Edits to a minibinder against late blight resistance protein-like r1a-6

The target was putative late blight resistance protein-like r1a-6 from Nicotiana attenuata.

Target sequence: MDGFEDFTYPLNLKKLTLACLELPWSRILTISRLSNLEVLKLEGNAFRGRQWDVKDGEFPNLKVLKLKDLRISEWTASDDSYPSLQKVLVQWCWNLEEIPESFGSKCTMQMIEVRSCRYSVVNAALKIKETQIEEMGNSEFKVIICK

Starting binder: MSNKDKEVYLADEFVFEKDGIKVKVEILLFLKEFEGEPTIVFRLQGEDGKPRYIFFDPDDVEELLNNLLEFVENNFGVKLDIDKEKIIKERKKL

Co-folded model of the target and the binder:
Amino acid sequence: MDGFEDFTYPLNLKKLTLACLELPWSRILTISRLSNLEVLKLEGNAFRGRQWDVKDGEFPNLKVLKLKDLRISEWTASDDSYPSLQKVLVQWCWNLEEIPESFGSKCTMQMIEVRSCRYSVVNAALKIKETQIEEMGNSEFKVIICK
Amino acid sequence: MSNKDKEVYLADEFVFEKDGIKVKVEILLFLKEFEGEPTIVFRLQGEDGKPRYIFFDPDDVEELLNNLLEFVENNFGVKLDIDKEKIIKERKKL
């Protein structure tokens, strides 16, 4: 049983946390179109499946994204996704291989935190920091690595 | 939720049956001192016994509660009698 699959989210919603729903990633569209959503936390296998591909126009006002205890392995994002994104936290995503490279050229980005993930994710975050400093001039961009 | 410094208030609870399987829907108010506003939490538990959670910080509580009512009616054929005014009042007190 997929939890809350057909639920209608209020359009003016600013903060949302989803936990233990086990929805297919195809259902993320009902959330990614919420034009006022600023904070999204996905926890405890809220979405199932190994691939999450974020397309143009998704998450138009999202500023904070937290992924905790998800089973994704491949996370990709178009250059035009997450146009307002500032902070990304990734915690206990054991199968995740990389963070979207497009975050390195996103002028709104302020920080990435990685906790208890593979070294490939740590390396991706550090490469994003390098791009932010060298190409975007964002010398205050922070990467926080926690064991 | 594991910390006794957090206050959770059960605002409403519904138990019903769909095709011989018990379903439980709960509306909770969760106090977050750091954020300064009570979070509205919907908890759904069905045949597998596993609870599922959505935490909301809504601008319009009545709209949110109407959406829950519609969800339950569409998926289970049950019309909830949610005391929306009570929930809105209690959230404001917290």
């Amino acid at each position: 049983m997929d939890g809350f699959e057909d639920f209608t989210y209020p359009l003016n919603l600013k903060k949302l946390t989803l936990a233990c729903l086990e929805l297919p990633w195809s259902r993320i569209l009902t959330i990614s179109r919420l034009s006022n959503l600023e904070v999204l936390k996905l926890e405890g296998n809220a979405f199932r499946g190994r691939q999450w591909d974020v397309k143009d126009g998704e998450f138009p006002n999202l500023k904070v994204l937290k992924l905790k205890d998800l089973r994704i392995s491949e996370w990709t994002a178009s250059d035009d996704s997450y146009p307002s994104l500032q902070k990304v936290l990734v915690q206990w995503c054991w199968n995740l291989e990389e963070i979207p490279e497009s975050f390195g050229s996103k002028c709104t980005m302020q920080m990435i935190e990685v906790r208890s993930c593979r070294y490939s994710v740590v390396n991706a975050a550090l490469k994003i920091k390098e791009t932010q400093i060298e190409e975007m001039g964002n010398s205050e961009f922070k990467v926080i690595i926690c064991k | 939720m594991s910390n006794k410094d957090k206050e959770v208030y059960l605002a409403d609870e519904f138990v019903f049956e769909k095709d011989g399987i018990k379903v439980k829907v709960e509306i909770l108010l969760f106090l977050k001192e750091f954020e300064g506003e009570p979070t509205i939490v919907f908890r759904l538990q069905g045949e597998d016994g596993k609870p599922r959670y959505i935490f909301f910080d809504p601008d319009d509580v009545e709209e949110l509660l109407n959406n829950l009512l519609e969800f339950v009616e569409n998926n289970f054929g049950v019309k909830l009698d949610i005391d929306k005014e009570k929930i809105i009042k209690e959230r404001k007190k917290l």

Every structure and binding outcome here came from computation rather than experiment.

1. The first candidate made R52->F, F55->Y and F76->L in the starting binder, the initial reference. Binder R52 had lain against target G3, C20 and L21, F55 had paired backbones with target T17, and F76 had no regular partner. The candidate scored far below the reference. No reliable binding mode emerged, so the cause could not be traced.

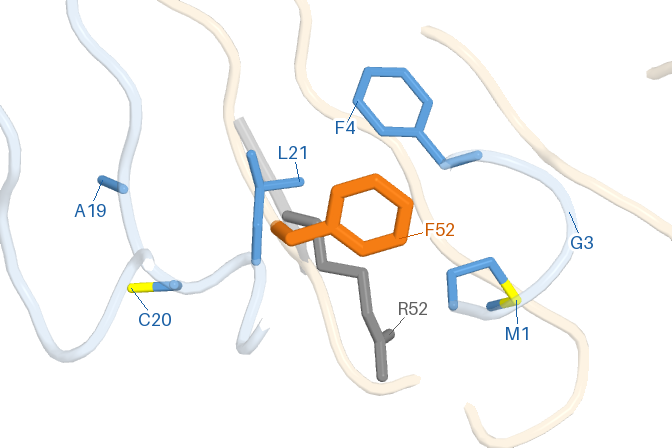
Binder edit R52->F near target G3, C20 and L21, with the old side chain gray, the new one orange and target residues blue. Here and below, any dashes link polar atoms that lie close in one sampled model; the text follows the consensus of the predictions, so the two can differ.

2. R52->M and F71->G changed the same fourth-strand arginine and a helix residue that had touched target F4, D6 and F7. Predicted binding was far worse, with no convincing placement on the target. Glycine plausibly both removed aromatic packing and loosened the helix, although the lost arginine may also have mattered.

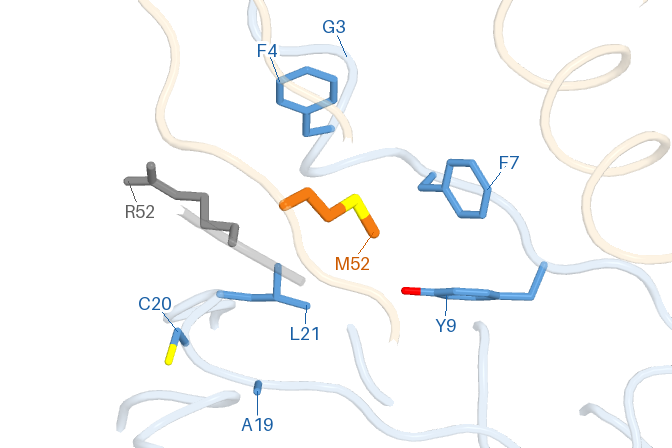
Binder edit R52->M near target G3, F4, C20 and L21.

3. L44->Q, E63->F and F71->Y replaced a third-strand contact with target F4 and helix contacts with target P10, F4, D6 and F7. The combination was expected to hurt greatly. Its binding geometry was uncertain, but added polarity beside the target's phenylalanines may have been costly.

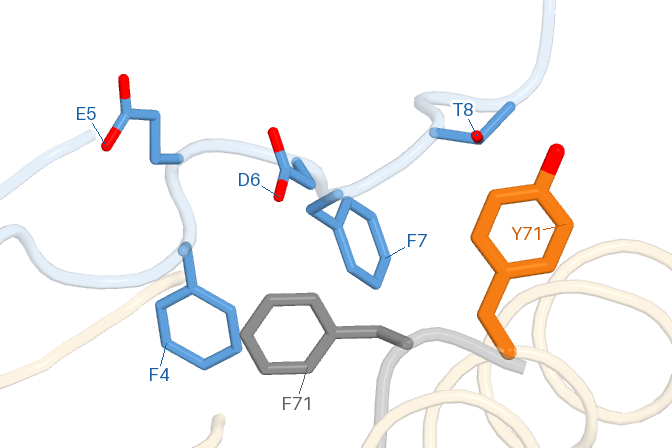
Binder edit F71->Y, superimposed on the reference pose, near target F4, D6 and F7.

4. F56->E and L64->W altered a fourth-strand residue nestled among target F7, Y9, L13 and L16 and a helix residue against target F7 and P10. This candidate scored below the reference. The binder shifted, with E56 meeting target K15 and W64 finding no lasting contact. A carboxylate probably suited the hydrophobic patch poorly, and tryptophan may have been too bulky.

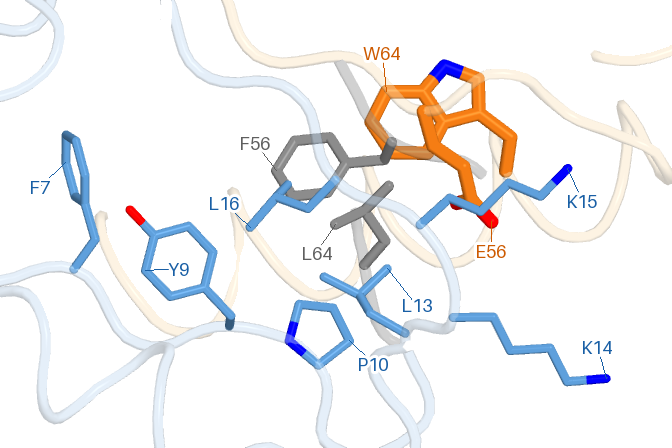
Binder edits F56->E and L64->W near target F7, Y9, P10 and K15.

5. N66->D and L69->I changed two helix positions that had made no consistent contact with the target. The pair was expected to hurt. Neither replacement engaged the target, leaving the result unexplained by contacts.

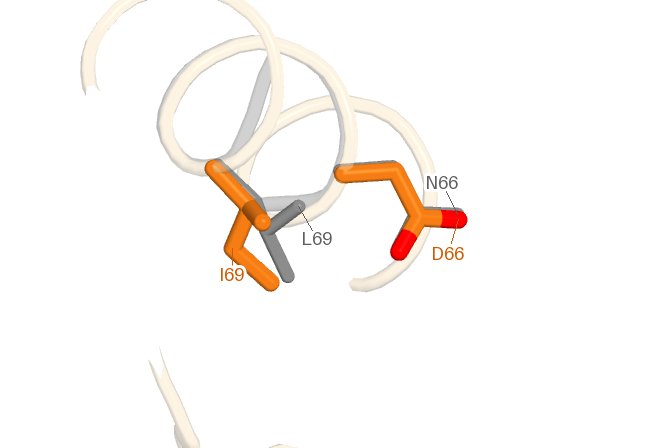
Binder edits N66->D and L69->I, with no target residue close enough to show.

6. F42->L, K50->R and Y53->I came together. Binder F42, on the third strand, had touched target F4 and F7, loop residue K50 had grazed target E22, and Y53 had met target A19 through both backbone and side chain. The candidate was predicted to bind worse. In a shifted pose, R50 formed a salt bridge with target E22, I53 kept only the backbone bond, and L42 disengaged. The new charge pair apparently could not repay the lost packing.

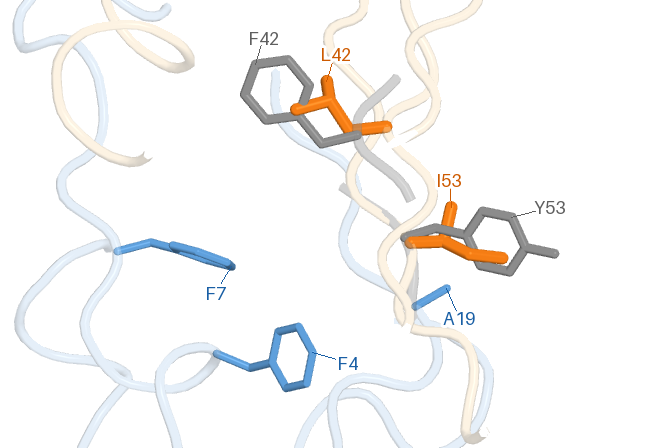
Binder edits Y53->I and F42->L near target F4, F7 and A19.

7. E37->L and E47->K replaced two loop glutamates, neither in regular contact with the target. This candidate scored above the reference and took its place, carrying both edits forward. The new residues also lacked stable partners, so contacts offered no explanation. Reduced negative charge on the binder was one possible cause.

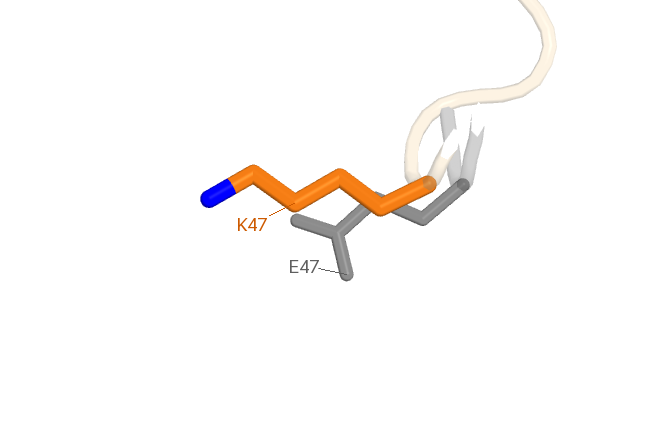
Binder edit E47->K, with no target residue close enough to show.

8. F55->Y and D57->T edited the fourth strand where it had rested on target T17 and K15, respectively. Predicted binding was much worse. Y55 retained its hold on target T17 and added a hydrogen bond to target E43, while T57 only brushed target K15 and T17. The binder also moved, separating its F42 from target F4 and F7. Lost packing may have outweighed the added bond.

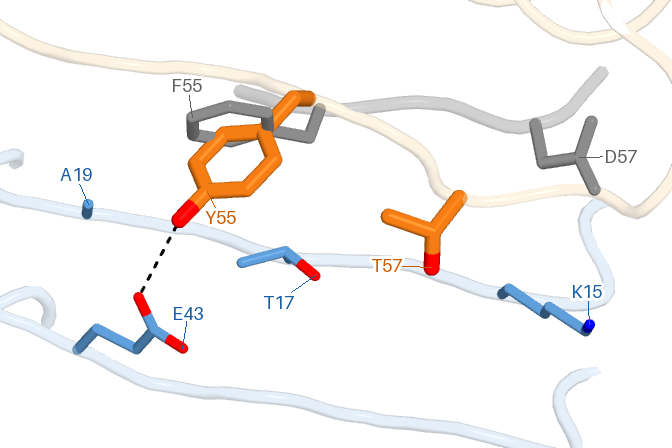
Binder edits F55->Y and D57->T near target K15, T17 and E43.

9. D57->T was next paired with N75->K. Binder D57 had leaned on target K15, and helix residue N75 had hydrogen-bonded to target D6. The candidate scored far below the reference. T57 scarcely reached target K15, and K75 lost the hydrogen bond, merely skimming target M1 and G3. Lysine's charge complemented that aspartate in principle, but its length probably did not fit.

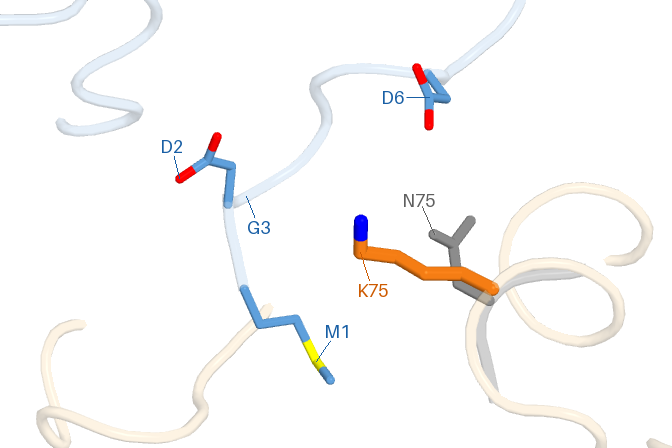
Binder edit N75->K near target M1, G3 and D6.

10. L44->F and N75->S changed the leucine against target F4 and the asparagine bonded to target D6. Together they were expected to hurt. F44 reached target M1 as well as F4, but S75 lost contact, and binder I54 left target Y9. Serine was probably too short to bond, and the larger ring may have disturbed nearby packing.

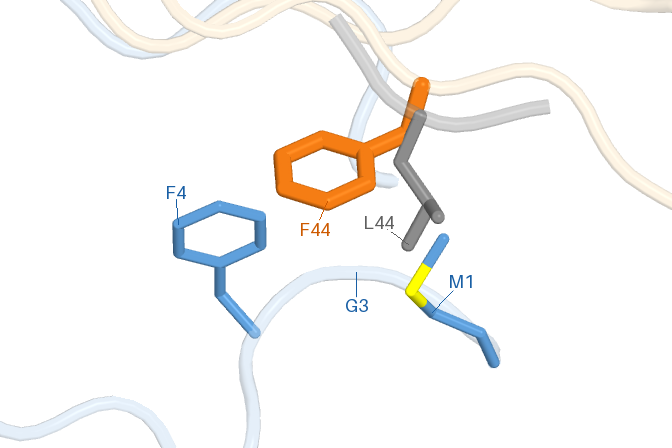
Binder edit L44->F near target M1, G3 and F4.

11. F34->D and F55->K put charges at a loop position without a regular partner and at the strand position paired with target T17. The candidate was predicted to bind far worse. K55 preserved both the backbone bond and the packing, and binder K50 gained a salt bridge to target E22, so contacts did not account for the decline. Either lost ring might have supported the binder's own fold.

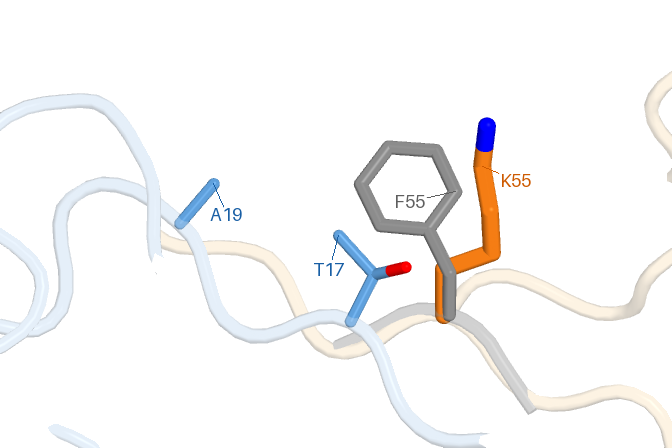
Binder edit F55->K near target T17 and A19.

12. I54->V, D57->E and P58->L altered the fourth strand and the following loop. Binder I54 had touched target F4, Y9, L18 and L21, D57 had met target K15, and P58 had grazed target L13. The edits were expected to help, and all three entered the reference. V54 touched only target L18, E57 stayed on K15, and L58 lay against K14. As the pose shifted, binder I21, L37 and L44 gained target F4, K15 and F7, respectively, while binder F42 left both phenylalanines. A smaller valine and longer neighbors may have allowed better seating, though no edit was tested alone.

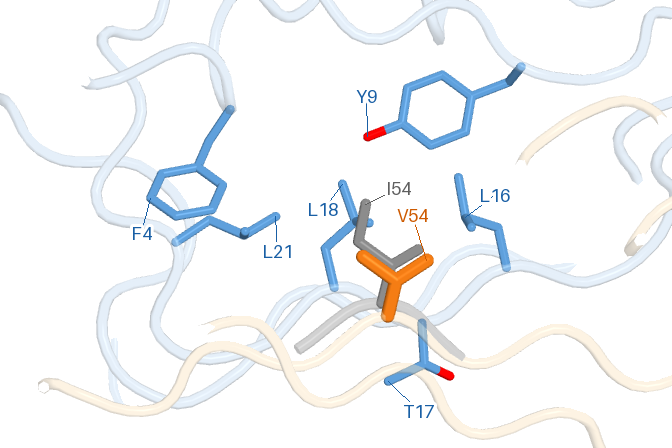
Binder edit I54->V near target F4, Y9, L18 and L21.

13. E57->P, E70->M and F71->N followed. In the repositioned reference, binder E57 had touched target K15, while helix residue E70 had met target P10 and F71 had covered target F7, Y9 and P10. This candidate scored below the reference. P57 kept its contact, M70 brushed target T8, and N71 touched target F7 and hydrogen-bonded to the T8 backbone. That bond probably could not replace the ring's broad packing, and proline may have strained the strand.

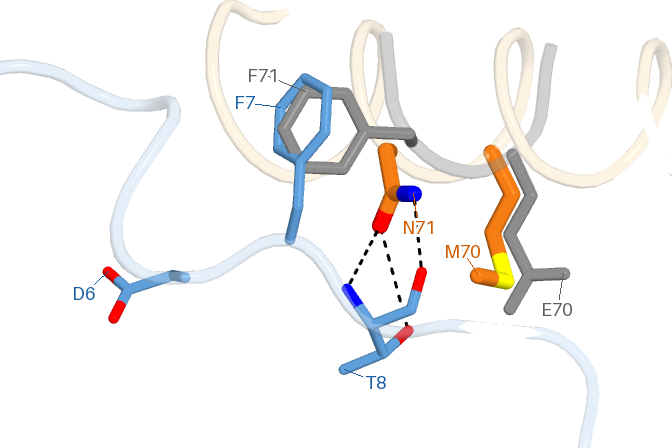
Binder edits F71->N and E70->M near target D6, F7 and T8, with the old binder superimposed on the new pose.

14. N67->W and E70->Y placed large aromatics at two helix positions that had both rested against target P10. Binding was predicted to be far worse. The model gave no dependable arrangement of the complex, so crowding around that proline remained only a conjecture.

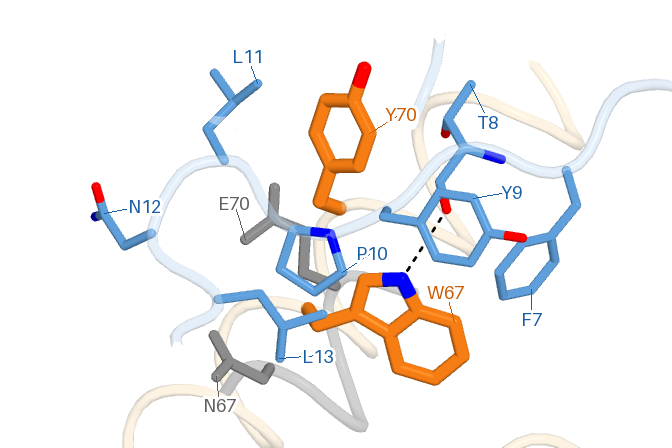
Binder edits N67->W and E70->Y near target T8, Y9 and P10.

15. E70->F and F71->Y changed the adjacent helix residues that had together covered target F7, Y9 and P10. The pair was expected to hurt severely. F70 found no stable partner, Y71 lay against target F4, D6 and F7, and binder E63 lost its hydrogen bond to target N12. The helix seemed to have lost its fit along the target loop.

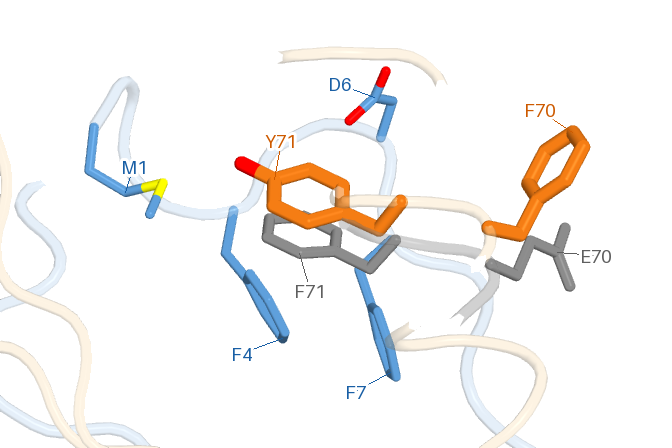
Binder edits F71->Y and E70->F near target F4, D6 and F7, with the old binder superimposed on the new pose.

16. L44->I, F56->M and N75->Q made three conservative substitutions. Binder L44 had touched target F4 and F7, F56 had met target P10, L13 and L16, and N75 had lain on target F7 while hydrogen-bonding to T8. The candidate scored far below the reference. The binder shifted, leaving I44 disengaged, M56 against target F7, Y9 and L13, and Q75 against target G3 without the hydrogen bonds. Side-chain shape and length apparently mattered even where chemical character was preserved.

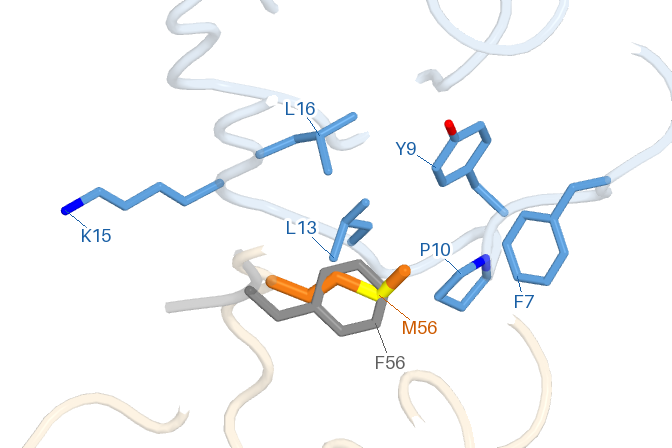
Binder edit F56->M near target F7, Y9, P10 and L13.

Candidate 12 was the best overall, carrying E37->L, E47->K, I54->V, D57->E and P58->L. It was predicted to bind far better than the starting binder, through a confidently modelled interface.

Final sequence: MSNKDKEVYLADEFVFEKDGIKVKVEILLFLKEFEGLPTIVFRLQGKDGKPRYVFFELDDVEELLNNLLEFVENNFGVKLDIDKEKIIKERKKL

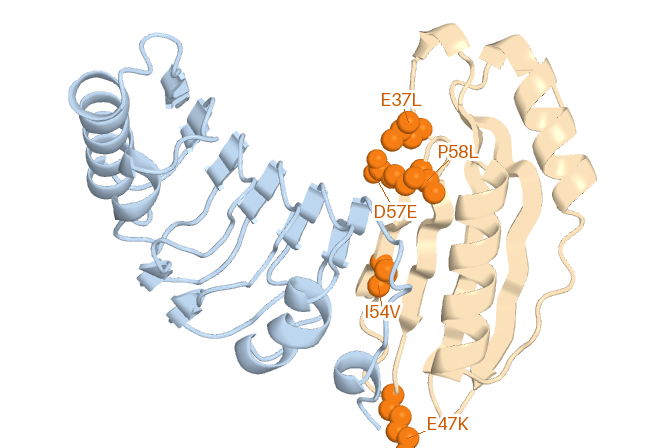
The whole final complex, with the target pale blue, the binder pale orange and side chains changed from the start as orange spheres.

The predictions favored a binder strand paired with the target's, with backbone hydrogen bonds from binder Y53 and F55 to target A19 and T17. Along this segment, the preferred binder placed arginine at 52 against target F4, C20 and L21, a compact valine at 54 against L18, and phenylalanine at 56 among P10, L13 and L16. Binder L37, E57 and L58 lay against the target lysines K14 and K15.

They also favored hydrophobic cover for target F4 and F7, shared among binder I21, L44, F71 and F76. On the helix, polar side chains suited the target loop: binder E63 and N75 bonded to target N12 and T8, and binder N67 and E70 rested on target P10.

Because edits always came in groups, individual preferences remained inferences. The predictions nevertheless argued against replacing binder L44, R52, F55, F56, F71 or N75, against threonine at 57, and against large aromatics at 67 and 70. An extra hydrogen bond or salt bridge was not enough by itself to signal better predicted binding.